Design review of a minibinder against a Nocardia PPOX class F420-dependent enzyme

Target sequence: MLWWDASTVRVTRSVASGPWPTVAHLVIPIDRGQLAFRLSSGSSEARQLARDPRVIVQAGDWRGRPAVGSRQHQGVAEVVHAGPLFDKITAGLELKYGMRLGLAELYHRMALGSAPYGDLAVVVTVHETALMPPVG

Starting binder, 64 residues: MPEATREEFDEAMRKVERRAEEQGLSFEDLRSEEGAAKFLALVHEEFGGDPRLMKALAEWLALQ

Predicted starting complex, target first:
Amino acid sequence: MLWWDASTVRVTRSVASGPWPTVAHLVIPIDRGQLAFRLSSGSSEARQLARDPRVIVQAGDWRGRPAVGSRQHQGVAEVVHAGPLFDKITAGLELKYGMRLGLAELYHRMALGSAPYGDLAVVVTVHETALMPPVG
Amino acid sequence: MPEATREEFDEAMRKVERRAEEQGLSFEDLRSEEGAAKFLALVHEEFGGDPRLMKALAEWLALQ
Repeated sequence: MLWWDASTVRVTRSVASGPWPTVAHLVIPIDRGQLAFRLSSGSSEARQLARDPRVIVQAGDWRGRPAVGSRQHQGVAEVVHAGPLFDKITAGLELKYGMRLGLAELYHRMALGSAPYGDLAVVVTVHETALMPPVG
Repeated sequence: MPEATREEFDEAMRKVERRAEEQGLSFEDLRSEEGAAKFLALVHEEFGGDPRLMKALAEWLALQ
């Protein structure tokens, strides 16, 4: 329910140095405690998640800002290549976003030429632990 | 210039989706040159007259 109702997911990667990057993605729930999104195999995000799968995820609004009332959750990412699970994730995204997904694909073709778009998927297994409130 | 609201963006997008459906456009049609042109024309008609909506669209697409 959470990830179906969320407009986007904010995904913050664990990076040893520098600020921790946050990227917003179109999102679906995939299984209990799991969300999925797609990204480009040519992205630095894809490479970094392959090396270090630890992420923080948070429901995002339509502009990719933190959704009102949302919480951060720790999770572990798994990169998913072409195959049945990838096809299921793609079908779920098409169902949730409809023609908005088609518009994103058109934009990618016009703006980025032959660079791949949405050719990899990521499944995040979300741990129940959110950011803990401070305990005195 | 004030930003378009989510409600304004969603309404414009719903109009595009409704009109695309009326023309029988599917996801598969968006992969063709003809279908893509029809879809983009609908987007231009519903978004193109409002610079706030066009900015919101560009920002939304850049999040991808």

All structures and changes in binding were computed predictions, and none was measured in the lab.

Candidate 1. With leucine 30 to valine and leucine 57 to tyrosine, the binder was predicted to grip the target worse than the starting design, which remained the template for further replacements. Binder Leu30 had rested against target Met99 and Gly102 and made a backbone hydrogen bond to Arg109, while binder Leu57 had only grazed target Leu103. The candidate could not be placed reliably on the target, and neither replacement could be blamed alone.

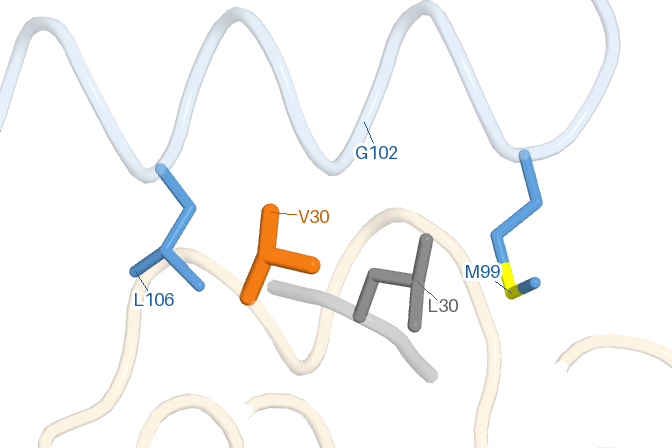
Leucine 30 to valine near target Met99, Gly102 and Leu106, with the old side chain gray, the new one orange and target residues blue. Dashes in these pictures mark polar contacts in a single prediction; some don't hold up in repeat predictions, and the text doesn't count them.

Candidate 2. Applied to the template, leucine 40 to isoleucine was predicted to be neutral for binding and was not kept. Both side chains reached from the binder's third helix to target Leu106 and Met110, suggesting that this hydrophobic patch accepted either shape in this setting.

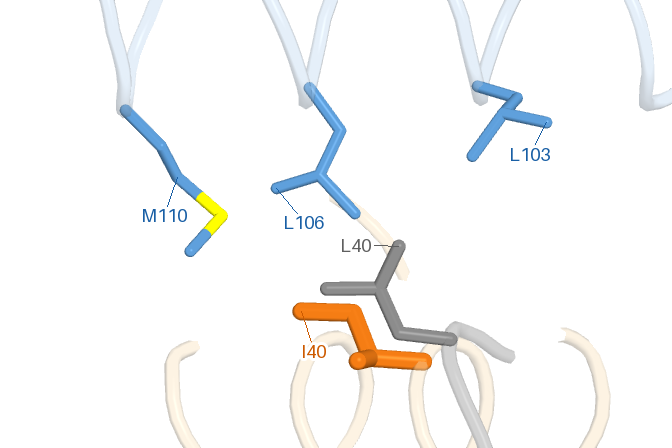
Leucine 40 to isoleucine near target Leu103, Leu106 and Met110.

Candidate 3. The tryptophan 60 to phenylalanine candidate and the template were predicted to bind about equally, so the template stood. In the fourth helix, the smaller ring kept its contact with target Arg100 but lost Leu26. Binder Met13 meanwhile gained contact with target Leu103, which may have offset the loss.

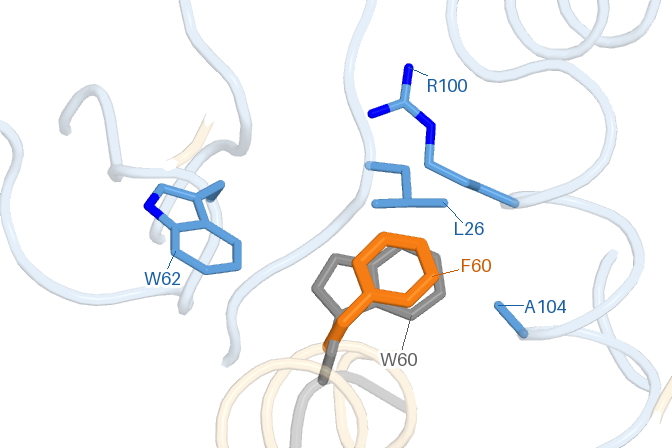
Tryptophan 60 to phenylalanine near target Leu26, Trp62, Arg100 and Ala104.

Candidate 4. With alanine 4 to leucine and aspartate 10 to tyrosine, the modelled grip worsened, and both were dropped. Ala4, in the binder's opening loop, had brushed target Trp62 and Arg63, and Asp10, in its first helix, had formed a salt bridge with target Arg100. Removing that charge was a plausible cause, but the candidate had no dependable bound structure and the replacements were not separated.

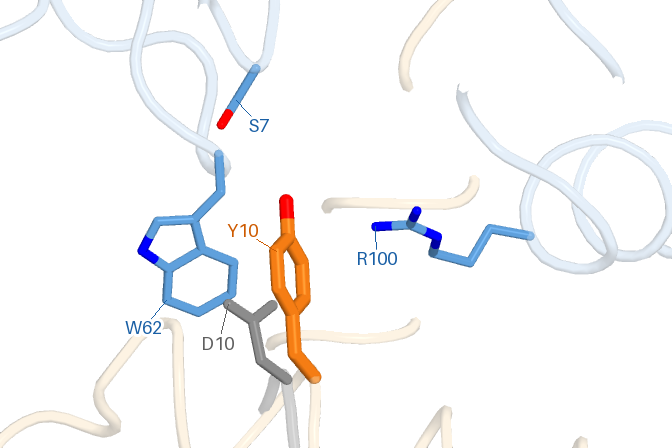
Aspartate 10 to tyrosine near target Ser7, Trp62 and Arg100.

Candidate 5. Applied together, phenylalanine 9 to tyrosine and leucine 30 to isoleucine were predicted to be neutral, and neither was kept. Tyr9, in the first helix, still lay against target Trp62. Ile30, in the second, kept target Gly102 and gained Leu106, but lost Met99 and the backbone hydrogen bond to Arg109. These gains and losses may have balanced.

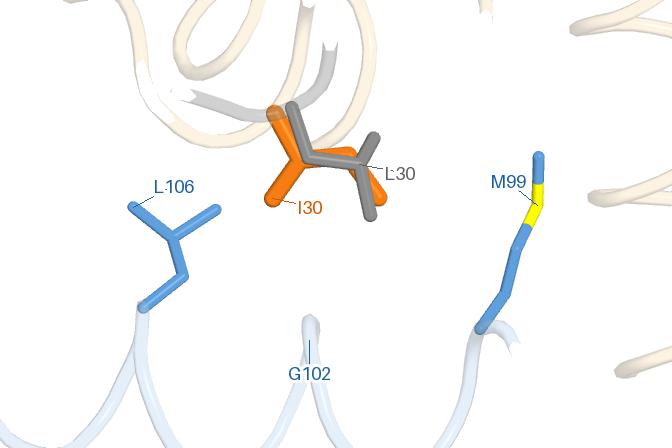
Leucine 30 to isoleucine near target Met99, Gly102 and Leu106.

Candidate 6. Set against the template, the glutamine 64 to methionine candidate was predicted to bind about the same and was set aside. The binder's last residue had contacted target Leu26, and the flexible, nonpolar methionine also reached Ala104, His108 and Tyr117. The wider contact brought no evident benefit, perhaps because a chain end is hard to hold in place.

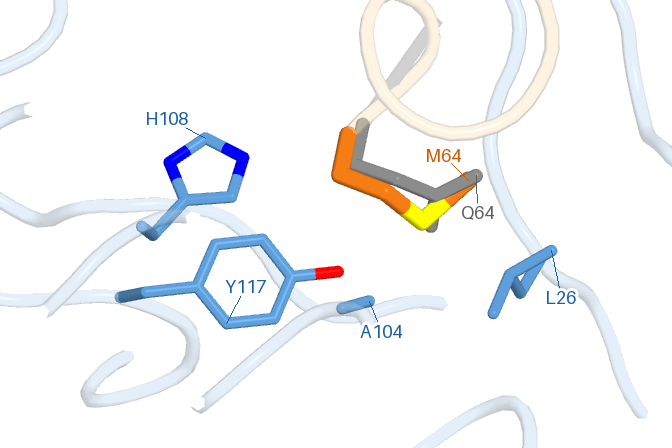
Glutamine 64 to methionine near target Leu26, Ala104, His108 and Tyr117.

Candidate 7. With arginine 6 to lysine, the binder was predicted to grip the target better, and it became the template. Lys6 preserved the positive charge in the first helix and the contact with target Trp62, but gave up arginine's hydrogen bond to target Ser7. Binder Trp60 also lost contact with target Leu26. Since these changes were losses, the contacts did not explain the improvement.

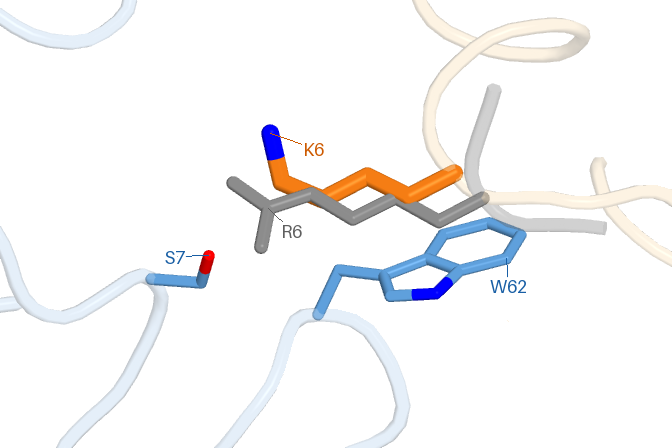
Arginine 6 to lysine near target Ser7 and Trp62.

Candidate 8. Applied to the Lys6 template, alanine 4 to valine and phenylalanine 9 to leucine were predicted to be detrimental and were discarded. Val4 made a backbone hydrogen bond to target Arg63, Leu9 stayed against target Trp62, and binder Trp60 gained contact with target Leu26 and Trp62. Leucine may have been a poorer partner than an aromatic ring for the flat tryptophan side chain, although its effect was not isolated.

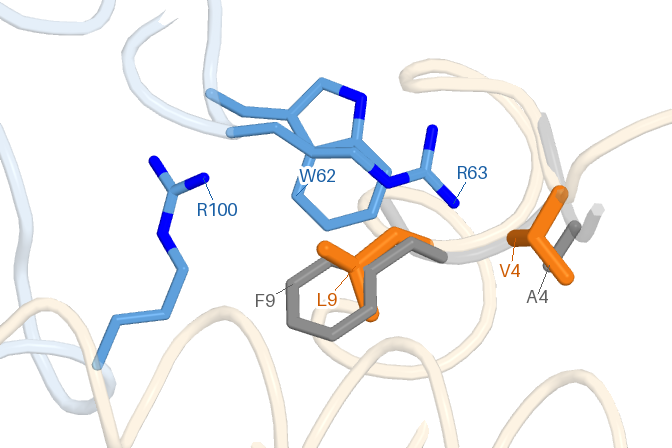
Alanine 4 to valine and phenylalanine 9 to leucine near target Trp62, Arg63 and Arg100.

Candidate 9. The alanine 4 to glutamate candidate was predicted to bind more weakly than the template and was not kept. Alanine had made glancing contact with target Trp62 and Arg63, whereas glutamate found no consistent partner. Placing an acid in this loop did not produce a salt bridge with the nearby arginine, so the added charge may have gone uncompensated.

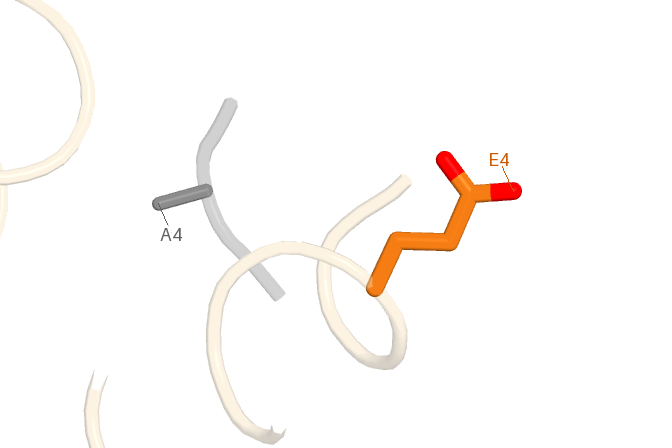
Alanine 4 to glutamate, with the old binder laid onto the new pose and no target residue close enough to be drawn.

Candidate 10. With alanine 20 to valine, the computed grip was worse, so Ala20 stayed. This first-helix position went from skimming target Met99 to sitting against it, which did not account for the decline. Valine's branching next to the backbone suits helices less well than alanine, and that cost may have outweighed the added contact.

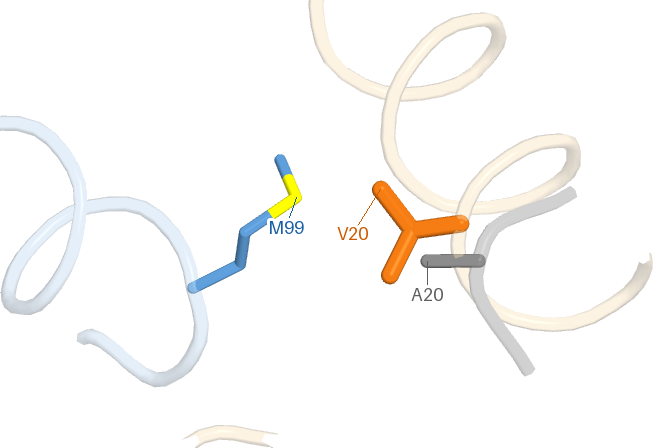
Alanine 20 to valine near target Met99.

Candidate 11. Applied to the Lys6 template, leucine 40 to isoleucine was predicted to be detrimental and was dropped. Ile40 again met target Leu106 and Met110. Elsewhere, binder Glu17 exchanged its contact with target Met99 for a salt bridge with Arg100, binder Val43 gained target Leu103, and binder Gln64 lost target Ala104. The same replacement had been neutral in candidate 2, so its effect appeared to depend on the surrounding interface.

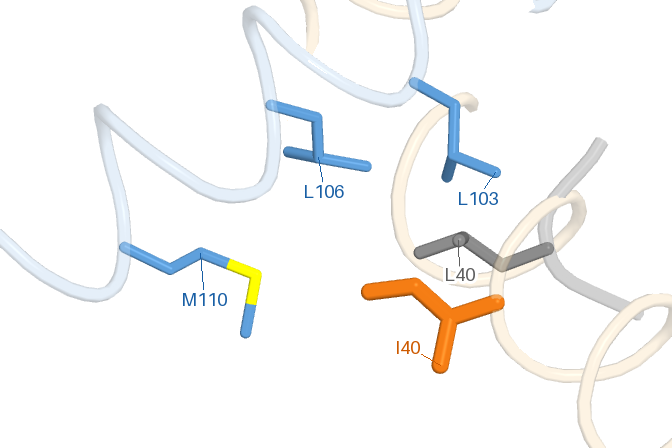
Leucine 40 to isoleucine beside target Leu103, Leu106 and Met110.

Candidate 12. Compared with the template, the phenylalanine 9 to tyrosine candidate was predicted to bind more weakly, and Phe9 stayed. The ring still met target Trp62, but binder Gln64 lost target Leu26 and Ala104 while binder Trp60 regained Leu26. The added hydroxyl may have shifted how the binder sat. In candidate 5, alongside Arg6 and Ile30, it had shown no net cost.

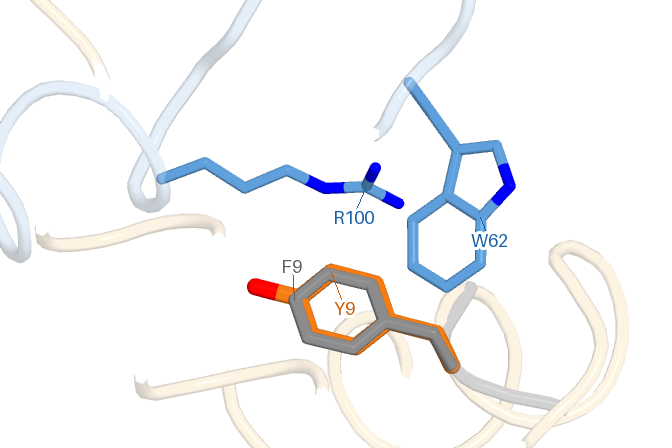
Phenylalanine 9 to tyrosine near target Trp62 and Arg100.

Candidate 13. With threonine 5 to aspartate and leucine 40 to isoleucine, the binder was predicted to grip worse, leaving the template unchanged. Loop position 5 remained at the fringe of target Trp62, Ile40 kept target Leu106 and Met110, and binder Trp60 gained target Leu26. These contacts offered no clear cause. Because Ile40 alone had already been unfavorable on this template, the result said little about Asp5.

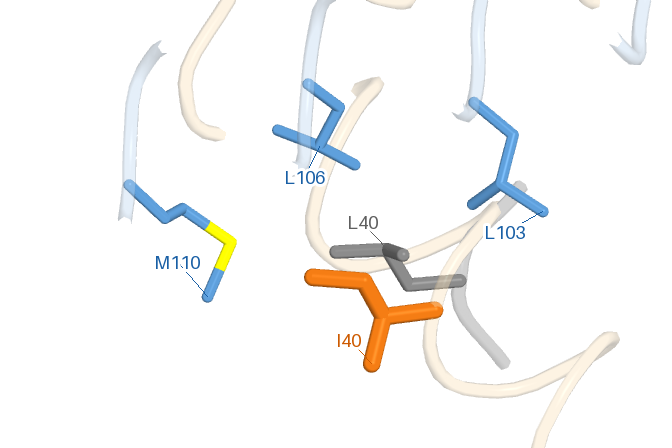
Leucine 40 to isoleucine shown with target Leu103, Leu106 and Met110.

Candidate 14. Applied to the template, arginine 31 to glutamine was predicted to harm binding and was not adopted. Arg31, in the second helix, had been in marginal contact with target Glu105 and Arg109, and glutamine formed a hydrogen bond to Arg109. Binder Val43 gained target Leu103 and binder Gln64 gained a backbone hydrogen bond with target Ala24, but Gln64 lost target Ala104 and binder Leu30 lost target Met99. Losing a positive charge near Glu105 may have cost more than the new hydrogen bonds returned.

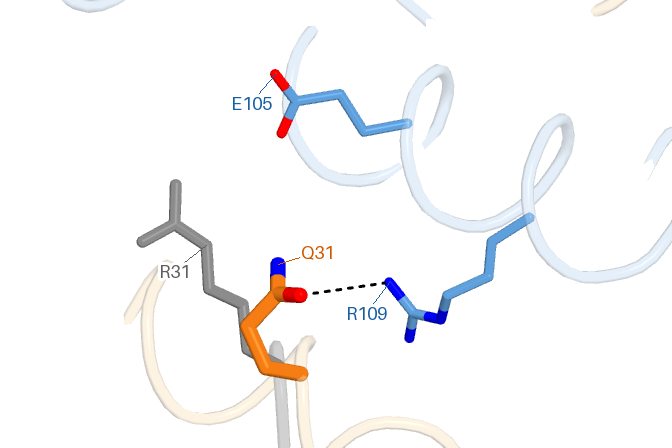
Arginine 31 to glutamine near target Glu105 and Arg109.

Candidate 15. The glutamate 3 to aspartate candidate was predicted to bind about as well as the template, which was retained. Binder Glu3 had formed salt bridges with target Arg63 and Arg65, while the shorter aspartate scarcely reached Arg63. That suggested these bridges from the opening loop contributed little.

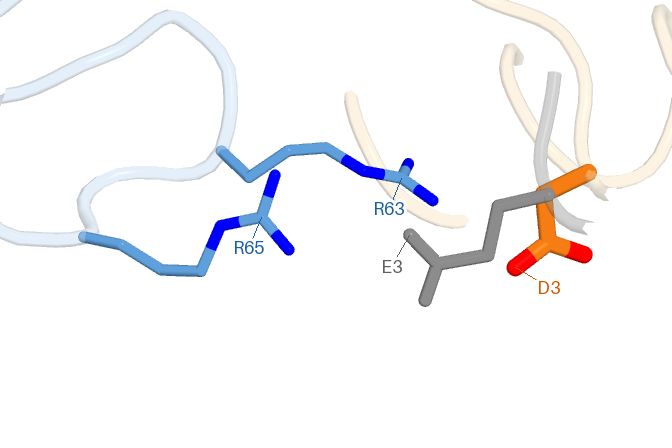
Glutamate 3 to aspartate near target Arg63 and Arg65.

Candidate 16. With methionine 13 to phenylalanine and leucine 63 to isoleucine, the predicted grip improved, and both entered the template. In the first helix, Met13 had contacted target Arg100, and Phe13 added the hydrophobic Met99 and Leu103. In the binder's tail, Leu63 had contacted target Arg63, and Ile63 added Thr8, Ala24, His25 and Leu26. Binder Arg31 gained a salt bridge with target Glu94, binder Trp60 traded target Ala104 for Leu26 and Tyr97, and binder Gln64 lost target Leu26 and Ala104. Both new side chains appeared to fill their sites more fully, but neither could be credited alone.

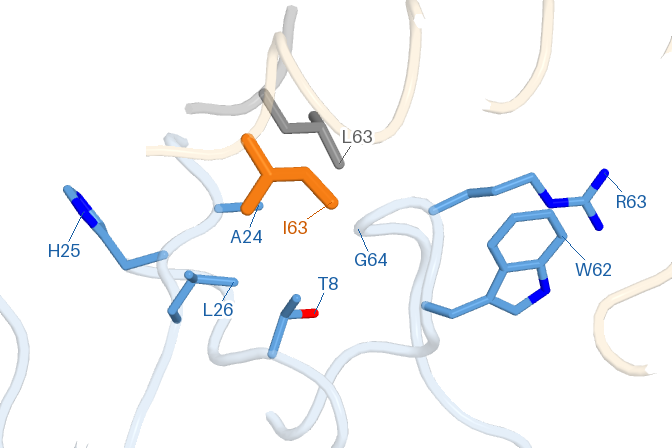
Leucine 63 to isoleucine near target Thr8, Ala24, His25, Leu26, Trp62, Arg63 and Gly64.

Candidate 17. Applied to the template carrying Lys6, Phe13 and Ile63, tryptophan 60 to phenylalanine was predicted to benefit binding and was kept. Phe60 stayed against target Arg100 and gave up Leu26 and Tyr97. This replacement had been neutral in candidate 3. With binder Phe13 now beside Arg100 and binder Ile63 covering Leu26, a smaller ring may have fitted the remaining space better.

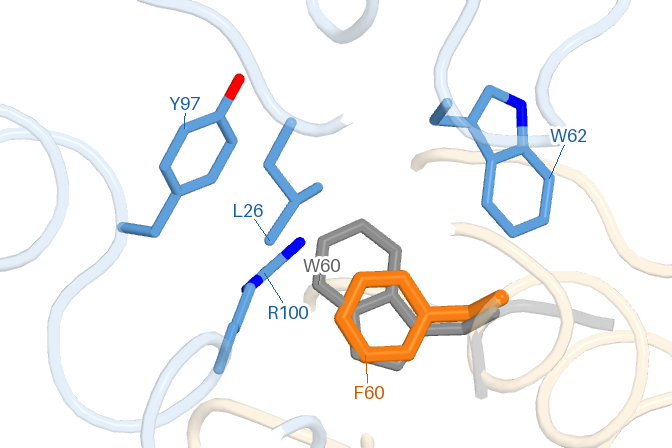
Tryptophan 60 to phenylalanine near target Leu26, Trp62, Tyr97 and Arg100.

Candidate 18. The glutamine 64 to serine candidate and the template were predicted to bind about the same, so Gln64 stayed. Serine kept the contact with target His25 and the backbone-to-backbone hydrogen bond with Ala24, and added a similar bond with Leu26. It lost target Val23 and a backbone hydrogen bond to Tyr117. The backbone seemed to matter more here than the side chain.

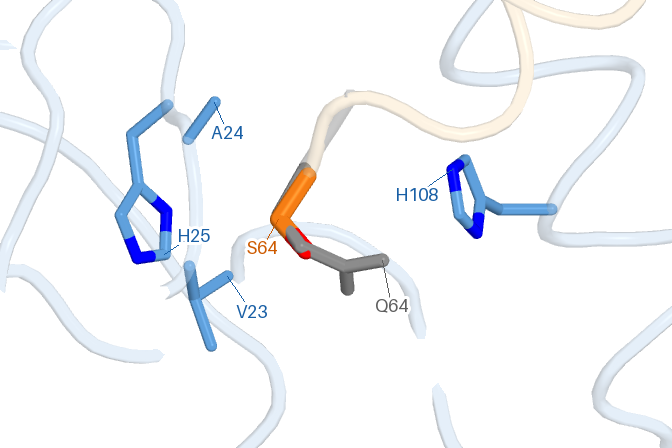
Glutamine 64 to serine near target Val23, Ala24, His25 and His108.

The best design was candidate 17, which combined arginine 6 to lysine, methionine 13 to phenylalanine, tryptophan 60 to phenylalanine and leucine 63 to isoleucine. It was predicted to bind far better than the starting design, and its interface was modelled with confidence.

Final binder: MPEATKEEFDEAFRKVERRAEEQGLSFEDLRSEEGAAKFLALVHEEFGGDPRLMKALAEFLAIQ

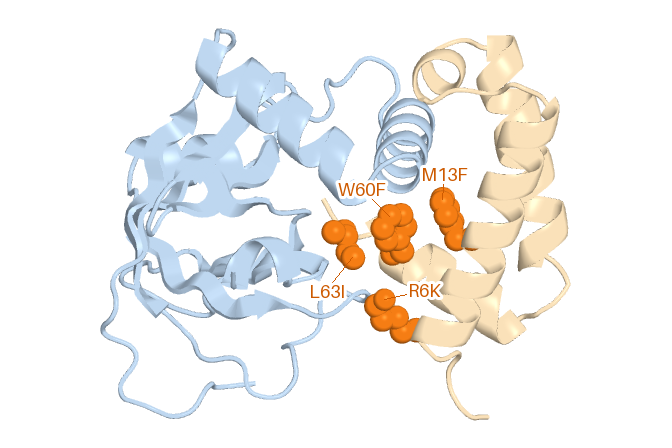
The whole final complex, with the target pale blue, the binder pale orange and the side chains that differ from the start as orange spheres.

The predictions favored a broad hydrophobic face against the target's helical stretch from Met99 to Met110. Binder Phe13, Phe27, Leu30 and Phe39 gathered around target Met99, binder Ala36 and Leu40 covered target Leu106, and binder Leu61 met target Leu103 and Tyr107. Target Arg100 took both aromatic packing, from Phe13 and Phe60, and a charge partner, Asp10. Binder Arg31 supplied a positive charge for target Glu94 and Glu105. Positions 27, 36, 39 and 61 were never varied, so their roles rested on modelled contacts alone.

Around target Trp62, the predictions favored lysine at binder position 6 and phenylalanine at 9, with a small residue at 4. Binder Glu3 and Glu59 paired with target Arg63 and Arg65, although position 3 tolerated a shorter acid. In the tail, a branched hydrophobic Ile63, introduced together with Phe13, lay along target Ala24 to Leu26, while position 64 accepted quite different side chains.

On the Lys6 template, the predictions argued against glutamate at 4, tyrosine at 9, valine at 20, glutamine at 31 and isoleucine at 40. Leucine at 9, tyrosine at 10 and valine at 30 were suspect only as members of unfavorable pairs. Extra contacts alone were a poor guide to predicted binding, and a replacement that was neutral on one template could help or hurt on another.